The target is a DUF1934 domain-containing protein from Negativicoccus succinicivorans. Its binding site combines several strands with neighboring loops, and the binder is a nanobody.

Target sequence: MKAVIITVNTLQRDENGQEESIELTTKGTYEKQGDVQILCYDESSLTGLTGTRTTLKLFPHSLVLMRDGKITQQQEFLPGTSQKSLYETPFGNVTLTMYTHELTHTLTNGEGEIELRYDVALEGVHANYNELIIRSREDGTN

Starting nanobody: EVQLVESGGGVVQPGGSLRLSCVASRIDYRLPNVAWYRQTPGNQRDWLATILGLNITLYADSVKGRFTVSRDNAKNTVYLQMNSLRPEDTALYYCRDVSEDYWGQGTLVTVSS

All complexes here are computer models, and every outcome is predicted from them rather than measured. Numbering is sequential along each chain, not by an antibody scheme. Mutations are always in the binder, and each mutant is built on and compared with the reference, the best design so far.

Mutant 1 is p.Pro32Ala + p.Leu52Ile + p.Gly53Arg. Pro32 in CDR1 rests on target Gly48; in CDR2, Leu52 touches target Thr89 and Gly53 has no lasting partner. Predicted binding is essentially unchanged, and the starting design remains the reference. Ile52 adds target Tyr87, while Arg53 reaches target Leu49 but lies near target Arg67, where repulsion may offset the extra packing.

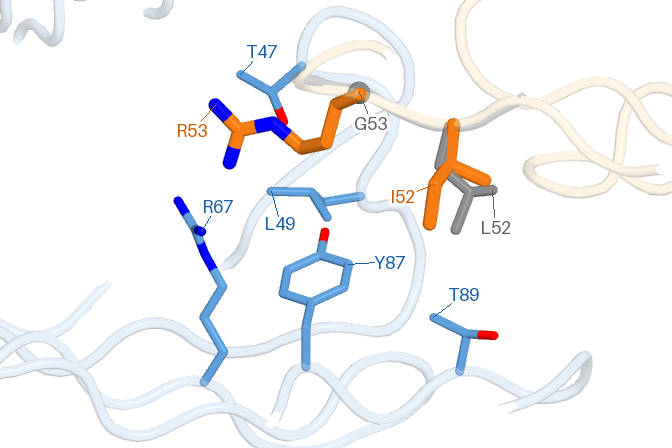
Mutations p.Leu52Ile + p.Gly53Arg near target Leu49, Arg67, Tyr87 and Thr89, with old side chains gray, new ones orange and target residues blue. Here and below, any dashes link polar atoms that lie close in one sampled model; the text counts only contacts that most of the models share.

Mutant 2, p.Leu58Asn + p.Arg96Phe, replaces a CDR2 leucine lying against target Gly92 and Val94 and a CDR3 arginine that grazes target Phe91. It is expected to be a far weaker binder. No reliable pose emerges, so contacts cannot explain the loss.

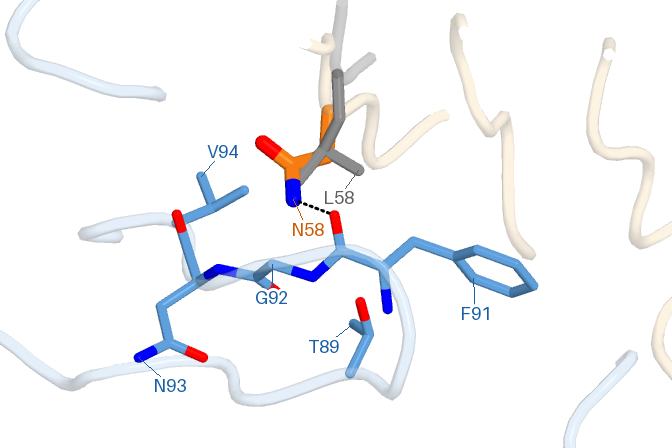
Mutation p.Leu58Asn beside target Phe91, Gly92 and Val94.

Mutant 3 carries p.Arg30Leu + p.Leu52Thr + p.Ser99Leu. Arg30 in CDR1 forms a salt bridge with target Glu20 and also contacts target Ile22 and Leu46. Leu52 touches target Thr89, and Ser99 in CDR3 skims target Gly48, Thr50 and Lys70. Predicted binding is greatly reduced. The binder's placement is uncertain, though removal of the salt bridge plausibly contributes.

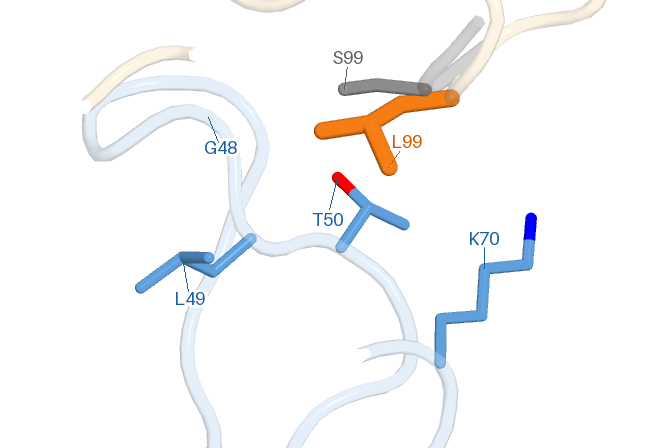
Mutation p.Ser99Leu, overlaid on the reference pose, near target Gly48, Thr50 and Lys70.

In mutant 4, p.Arg30Ser + p.Leu54Val, the same arginine changes along with CDR2 Leu54, whose backbone hydrogen-bonds to target Asn128. The pair is predicted to destabilize the complex. Val54 meets target Gln12, but Ser30 holds nothing, again suggesting a role for the long, positive side chain.

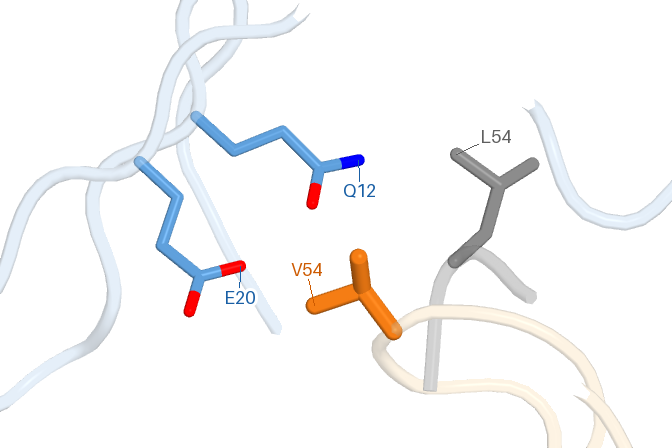
Mutation p.Leu54Val near target Gln12 and Glu20, with the old binder overlaid on the new pose.

Mutant 5, p.Gly53Arg + p.Leu54Gly, alters the unengaged Gly53 and its neighbor, bonded to target Asn128. It is predicted to bind more tightly and becomes the reference. Arg53 hydrogen-bonds to target Thr10 and the Thr47 backbone and lies against target Ile22, while Gly54 keeps the backbone bond. Glycine's flexibility may let the arginine settle differently than in mutant 1, although the other mutations there complicate the comparison.

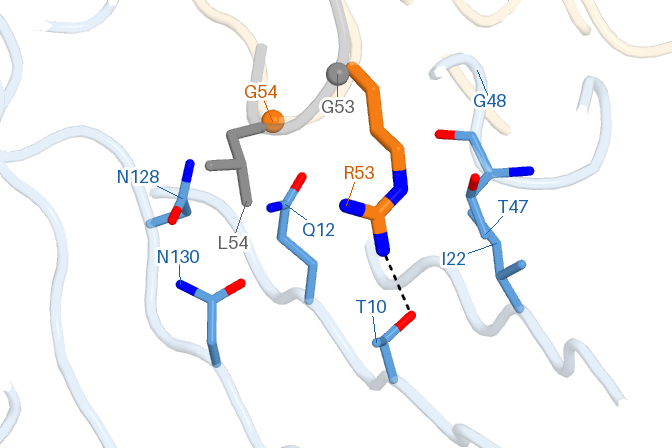
Mutations p.Gly53Arg + p.Leu54Gly among target Thr10, Ile22, Thr47 and Asn128.

Mutant 6 is p.Ala35Leu + p.Ile56Phe. Ala35 in CDR1 abuts target Phe91, and Ile56 in CDR2 sits on target Tyr87 and Leu96. Much weaker binding is predicted, with no dependable pose. Either larger side chain could crowd an already close hydrophobic fit.

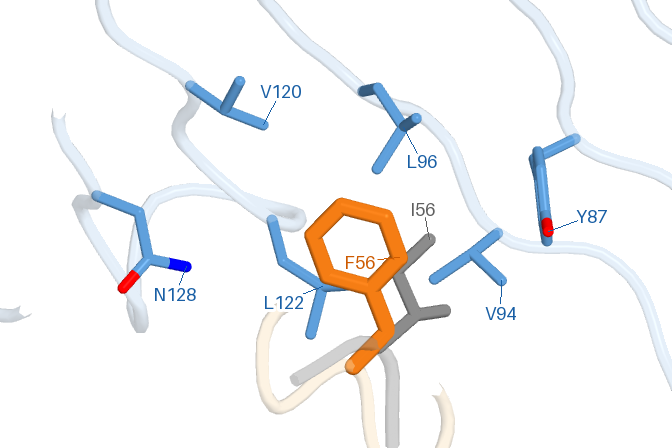
Mutation p.Ile56Phe near target Tyr87, Val94, Leu96 and Leu122.

Mutant 7, p.Ala35Arg + p.Gly54Thr, changes the alanine on target Phe91 and the glycine bonded to target Asn128. These mutations are predicted to destabilize the complex severely. The geometry is unresolved, but a bulky charge would probably fit poorly against that aromatic ring.

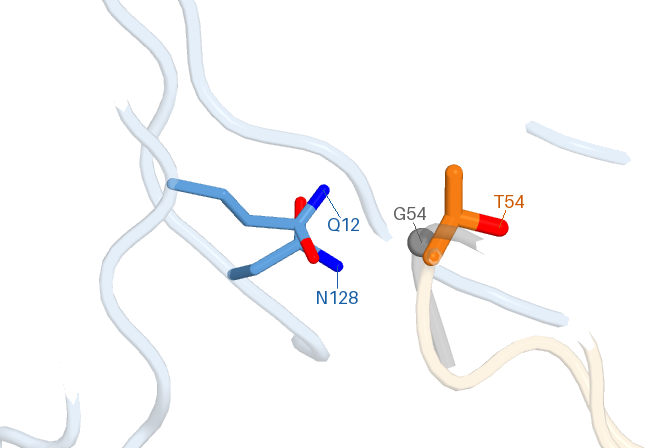
Mutation p.Gly54Thr, overlaid on the reference pose, beside target Gln12 and Asn128.

Mutant 8 combines p.Pro32Ala + p.Asn33Phe + p.Leu52Ile. Both CDR1 residues touch target Gly48, Asn33 also through a hydrogen bond to its backbone, and Leu52 contacts target Thr89. This is expected to be a far stronger binder, and it becomes the reference. Phe33 nestles among target Gly48, Leu49, Lys70 and Phe91, whereas Ala32 and Ile52 make only glancing contact. Binder Arg53 and framework Arg71 gain salt bridges to target Glu20. The ring, bridging several target loops, is the likeliest contributor, since the other two mutations accompany no gain in mutant 1, but it is not tested alone.

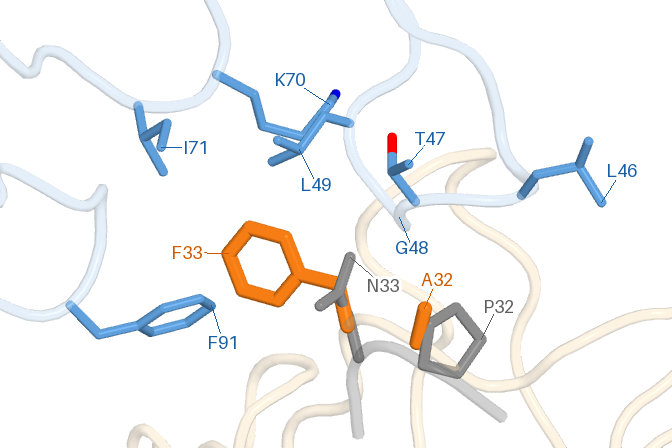
Mutations p.Pro32Ala + p.Asn33Phe among target Gly48, Leu49, Lys70 and Phe91.

Mutant 9 is p.Arg30His + p.Phe33Pro + p.Ser99Arg. Arg30 pairs with target Glu20, Phe33 spans the loops, and Ser99 now hydrogen-bonds to target Thr50 and Lys70. Predicted binding is sharply reduced. His30 touches target Glu20 without a salt bridge, Pro33 disengages, and Arg99 only brushes target Ser45. Binder Arg53 and Arg71 also lose their salt bridges, so the damage probably has several sources.

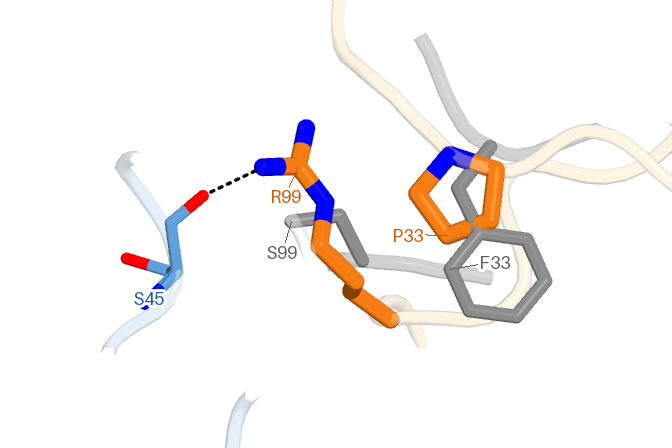
Mutations p.Phe33Pro + p.Ser99Arg and target Ser45, with the old binder overlaid on the new pose.

Mutant 10, p.Ala32Leu + p.Phe33Trp + p.Ser99Asp, changes three residues bordering target Gly48. Predicted binding stays about level, and the reference is retained. Leu32 reaches target Ile22, Trp33 covers target Leu49, Lys70 and Phe91, and Asp99 forms a salt bridge with target Lys70. A larger aromatic seems tolerated, with gains perhaps balanced by the lost bridge from Arg53 to target Glu20.

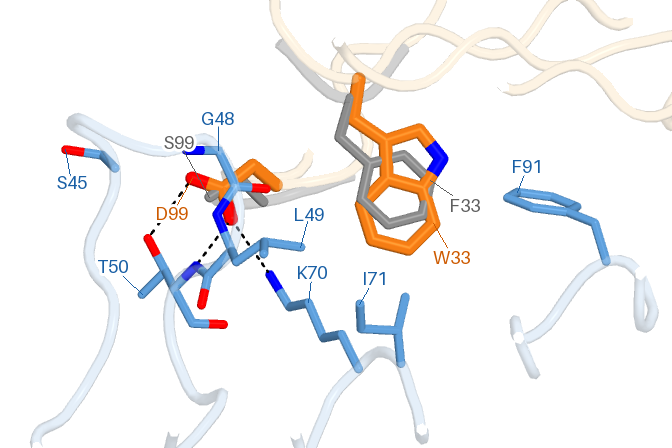
Mutations p.Phe33Trp + p.Ser99Asp near target Leu49, Thr50, Lys70 and Phe91.

Mutant 11 carries p.Thr50Ile + p.Leu58Asn + p.Ser99Glu. Binder Thr50 in CDR2 touches target Phe91, Leu58 covers target Gly92 and Val94, and Ser99 bonds to target Thr50 and Lys70. It is predicted to bind more weakly. Ile50 adds target Thr89, Asn58 bonds to the target Phe91 backbone, and Glu99 pairs with target Lys70. The new polar contacts may not repay the cost of shedding water and losing leucine's hydrophobic surface.

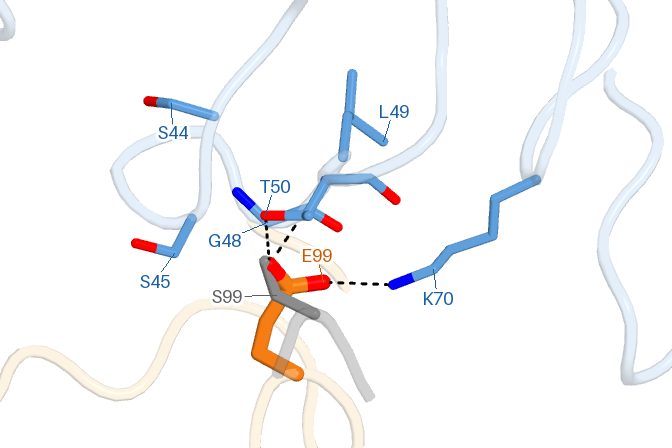
Mutation p.Ser99Glu near target Ser45, Gly48, Thr50 and Lys70.

Mutant 12, p.Gly54Tyr + p.Leu58Pro + p.Ser99Gly, alters the same leucine and serine together with Gly54, whose backbone bonds to target Gln12 and Asn128. A weaker binder is expected. Tyr54 keeps those bonds, reaches target Leu96, Met98 and Val120, and hydrogen-bonds to target Tyr118. However, Pro58 shifts to target Phe91 and Gly99 loses serine's hydrogen bonds, which may outweigh tyrosine's additions.

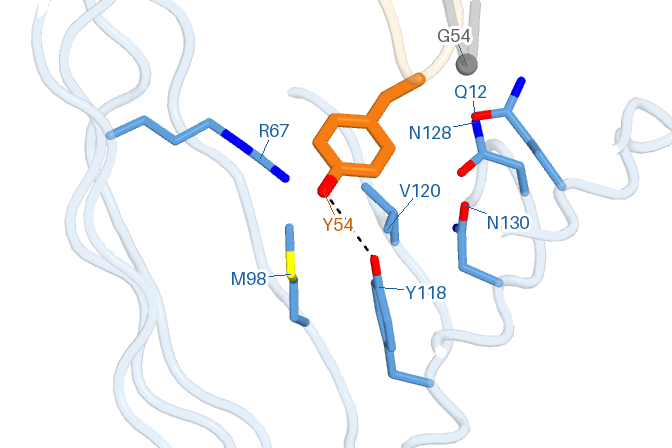
Mutation p.Gly54Tyr among target Gln12, Met98, Tyr118, Val120 and Asn128.

Mutant 13 is p.Ala35Val + p.Glu100Ser. Ala35 adjoins target Phe91, while Glu100 in CDR3 touches target Ser45 and hydrogen-bonds to target Thr50. Predicted binding is reduced. Val35 still meets the ring, but Ser100 finds no stable partner. Serine may be too short, valine too bulky, or both.

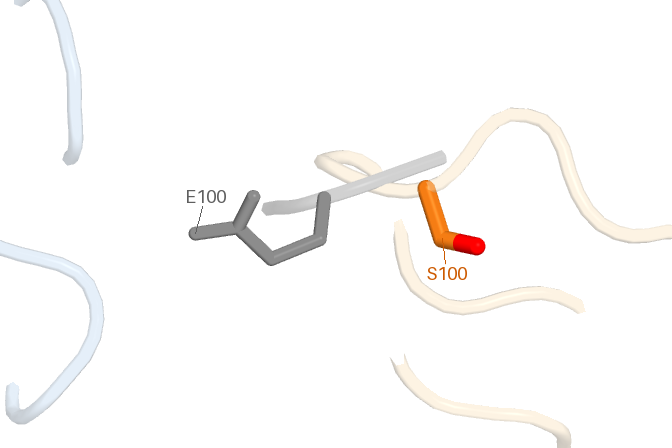
Mutation p.Glu100Ser, with the old binder overlaid on the new pose and no target residue near enough to draw.

In mutant 14, p.Thr57Tyr + p.Leu58Arg, the outgoing CDR2 threonine grazes target Leu122 and the leucine lies on target Gly92 and Val94. The combination is predicted to destabilize the complex. Tyr57 settles against target Leu122, and Arg58 keeps leucine's partners while bonding to the target Phe91 backbone. These contacts do not account for the decline.

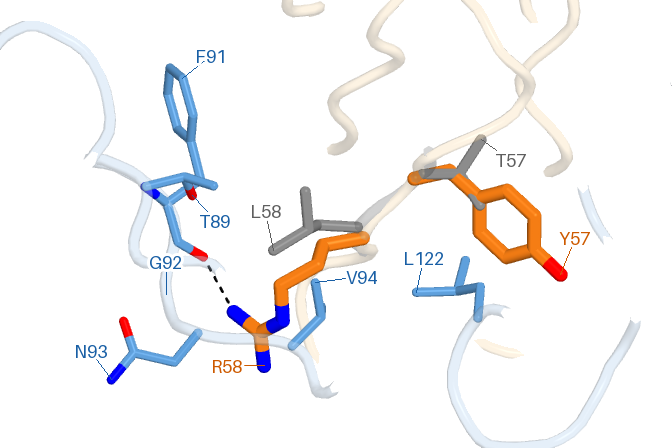
Mutations p.Thr57Tyr + p.Leu58Arg near target Phe91, Gly92, Val94 and Leu122.

Mutant 15, p.Phe33Arg + p.Glu100Asp, replaces the ring beside target Lys70 and Phe91 and the glutamate bonded to target Thr50. It is predicted to bind far more weakly. No trustworthy arrangement is found; repulsion between Arg33 and target Lys70 is one possible cause.

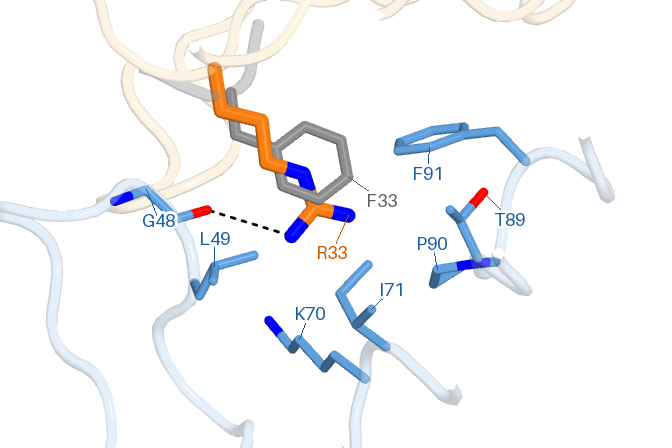
Mutation p.Phe33Arg near target Leu49, Lys70 and Phe91.

Mutant 16, p.Phe33Leu + p.Leu58Phe, swaps the side chains facing target Leu49 and Lys70 at one end of the site and target Gly92 and Val94 at another. It is expected to be a weaker binder. Phe58 spreads over more of the target Phe91 loop, but Leu33 retains only target Gly48. Hydrophobicity alone therefore seems insufficient at binder position 33.

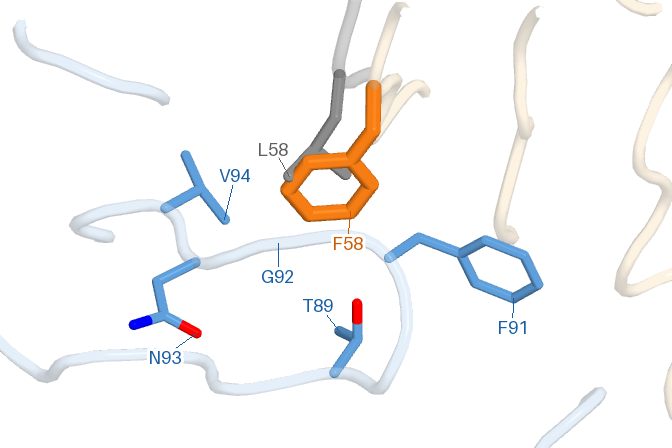
Mutation p.Leu58Phe beside target Thr89, Phe91, Gly92, Asn93 and Val94.

Mutant 17 is p.Phe33Asn + p.Gly54Leu + p.Ser99Asp. Phe33 bridges the target loops, Gly54 bonds to target Gln12 and Asn128, and Ser99 to target Thr50 and Lys70. Predicted binding falls steeply. Asn33 holds only target Gly48, Leu54 keeps the bond to target Asn128, and Asp99 still bonds to target Thr50. Binder Arg53 and Arg71 lose their salt bridges. Because mutant 10 tolerates Asp99, the reversions at positions 33 and 54 are the likelier causes.

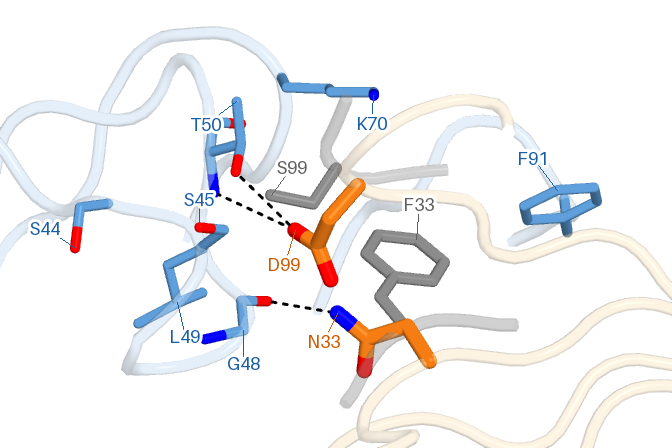
Mutations p.Phe33Asn + p.Ser99Asp near target Ser45, Gly48, Thr50 and Lys70.

The best design overall is mutant 8, which carries p.Pro32Ala + p.Asn33Phe + p.Leu52Ile + p.Gly53Arg + p.Leu54Gly relative to the start. It is predicted to bind far more tightly than the starting nanobody, and its interface is modeled with confidence.

Final sequence: EVQLVESGGGVVQPGGSLRLSCVASRIDYRLAFVAWYRQTPGNQRDWLATIIRGNITLYADSVKGRFTVSRDNAKNTVYLQMNSLRPEDTALYYCRDVSEDYWGQGTLVTVSS

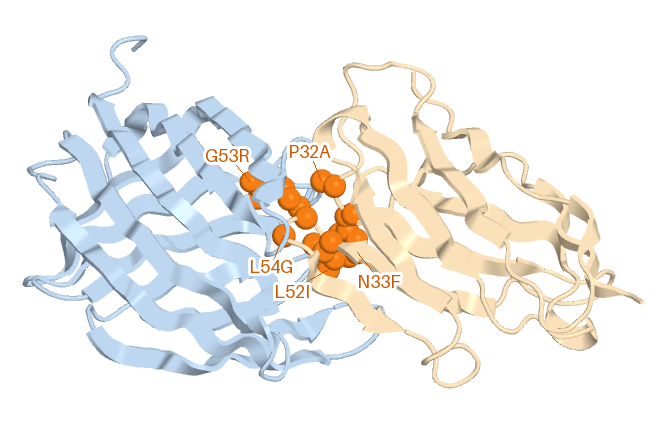
The final complex, with the target pale blue, the binder pale orange and side chains that differ from the start as orange spheres.

For this target, the predictions favor an aromatic residue at binder position 33, phenylalanine or possibly tryptophan, set among target Leu49, Lys70 and Phe91. Binder Ala35, Trp47, Thr50 and Val98 complete the enclosure of target Phe91, while binder Ile56 and Leu58 cover the hydrophobic surface around target Tyr87, Val94, Leu96 and Leu122. The favored polar features are binder arginines at 30, 53 and 71 around target Glu20, a glycine at 54 whose backbone bonds to target Gln12 and Asn128, and hydrogen-bonding side chains at 99 and 100 facing target Thr50.

The predictions disfavor designs that remove the binder's ring at 33 or arginine at 30, enlarge Ala35, replace Leu58 or shorten Glu100, although each of these changes is seen only alongside others. Added contacts alone are a poor guide, since several mutants gain them with no improvement in predicted binding.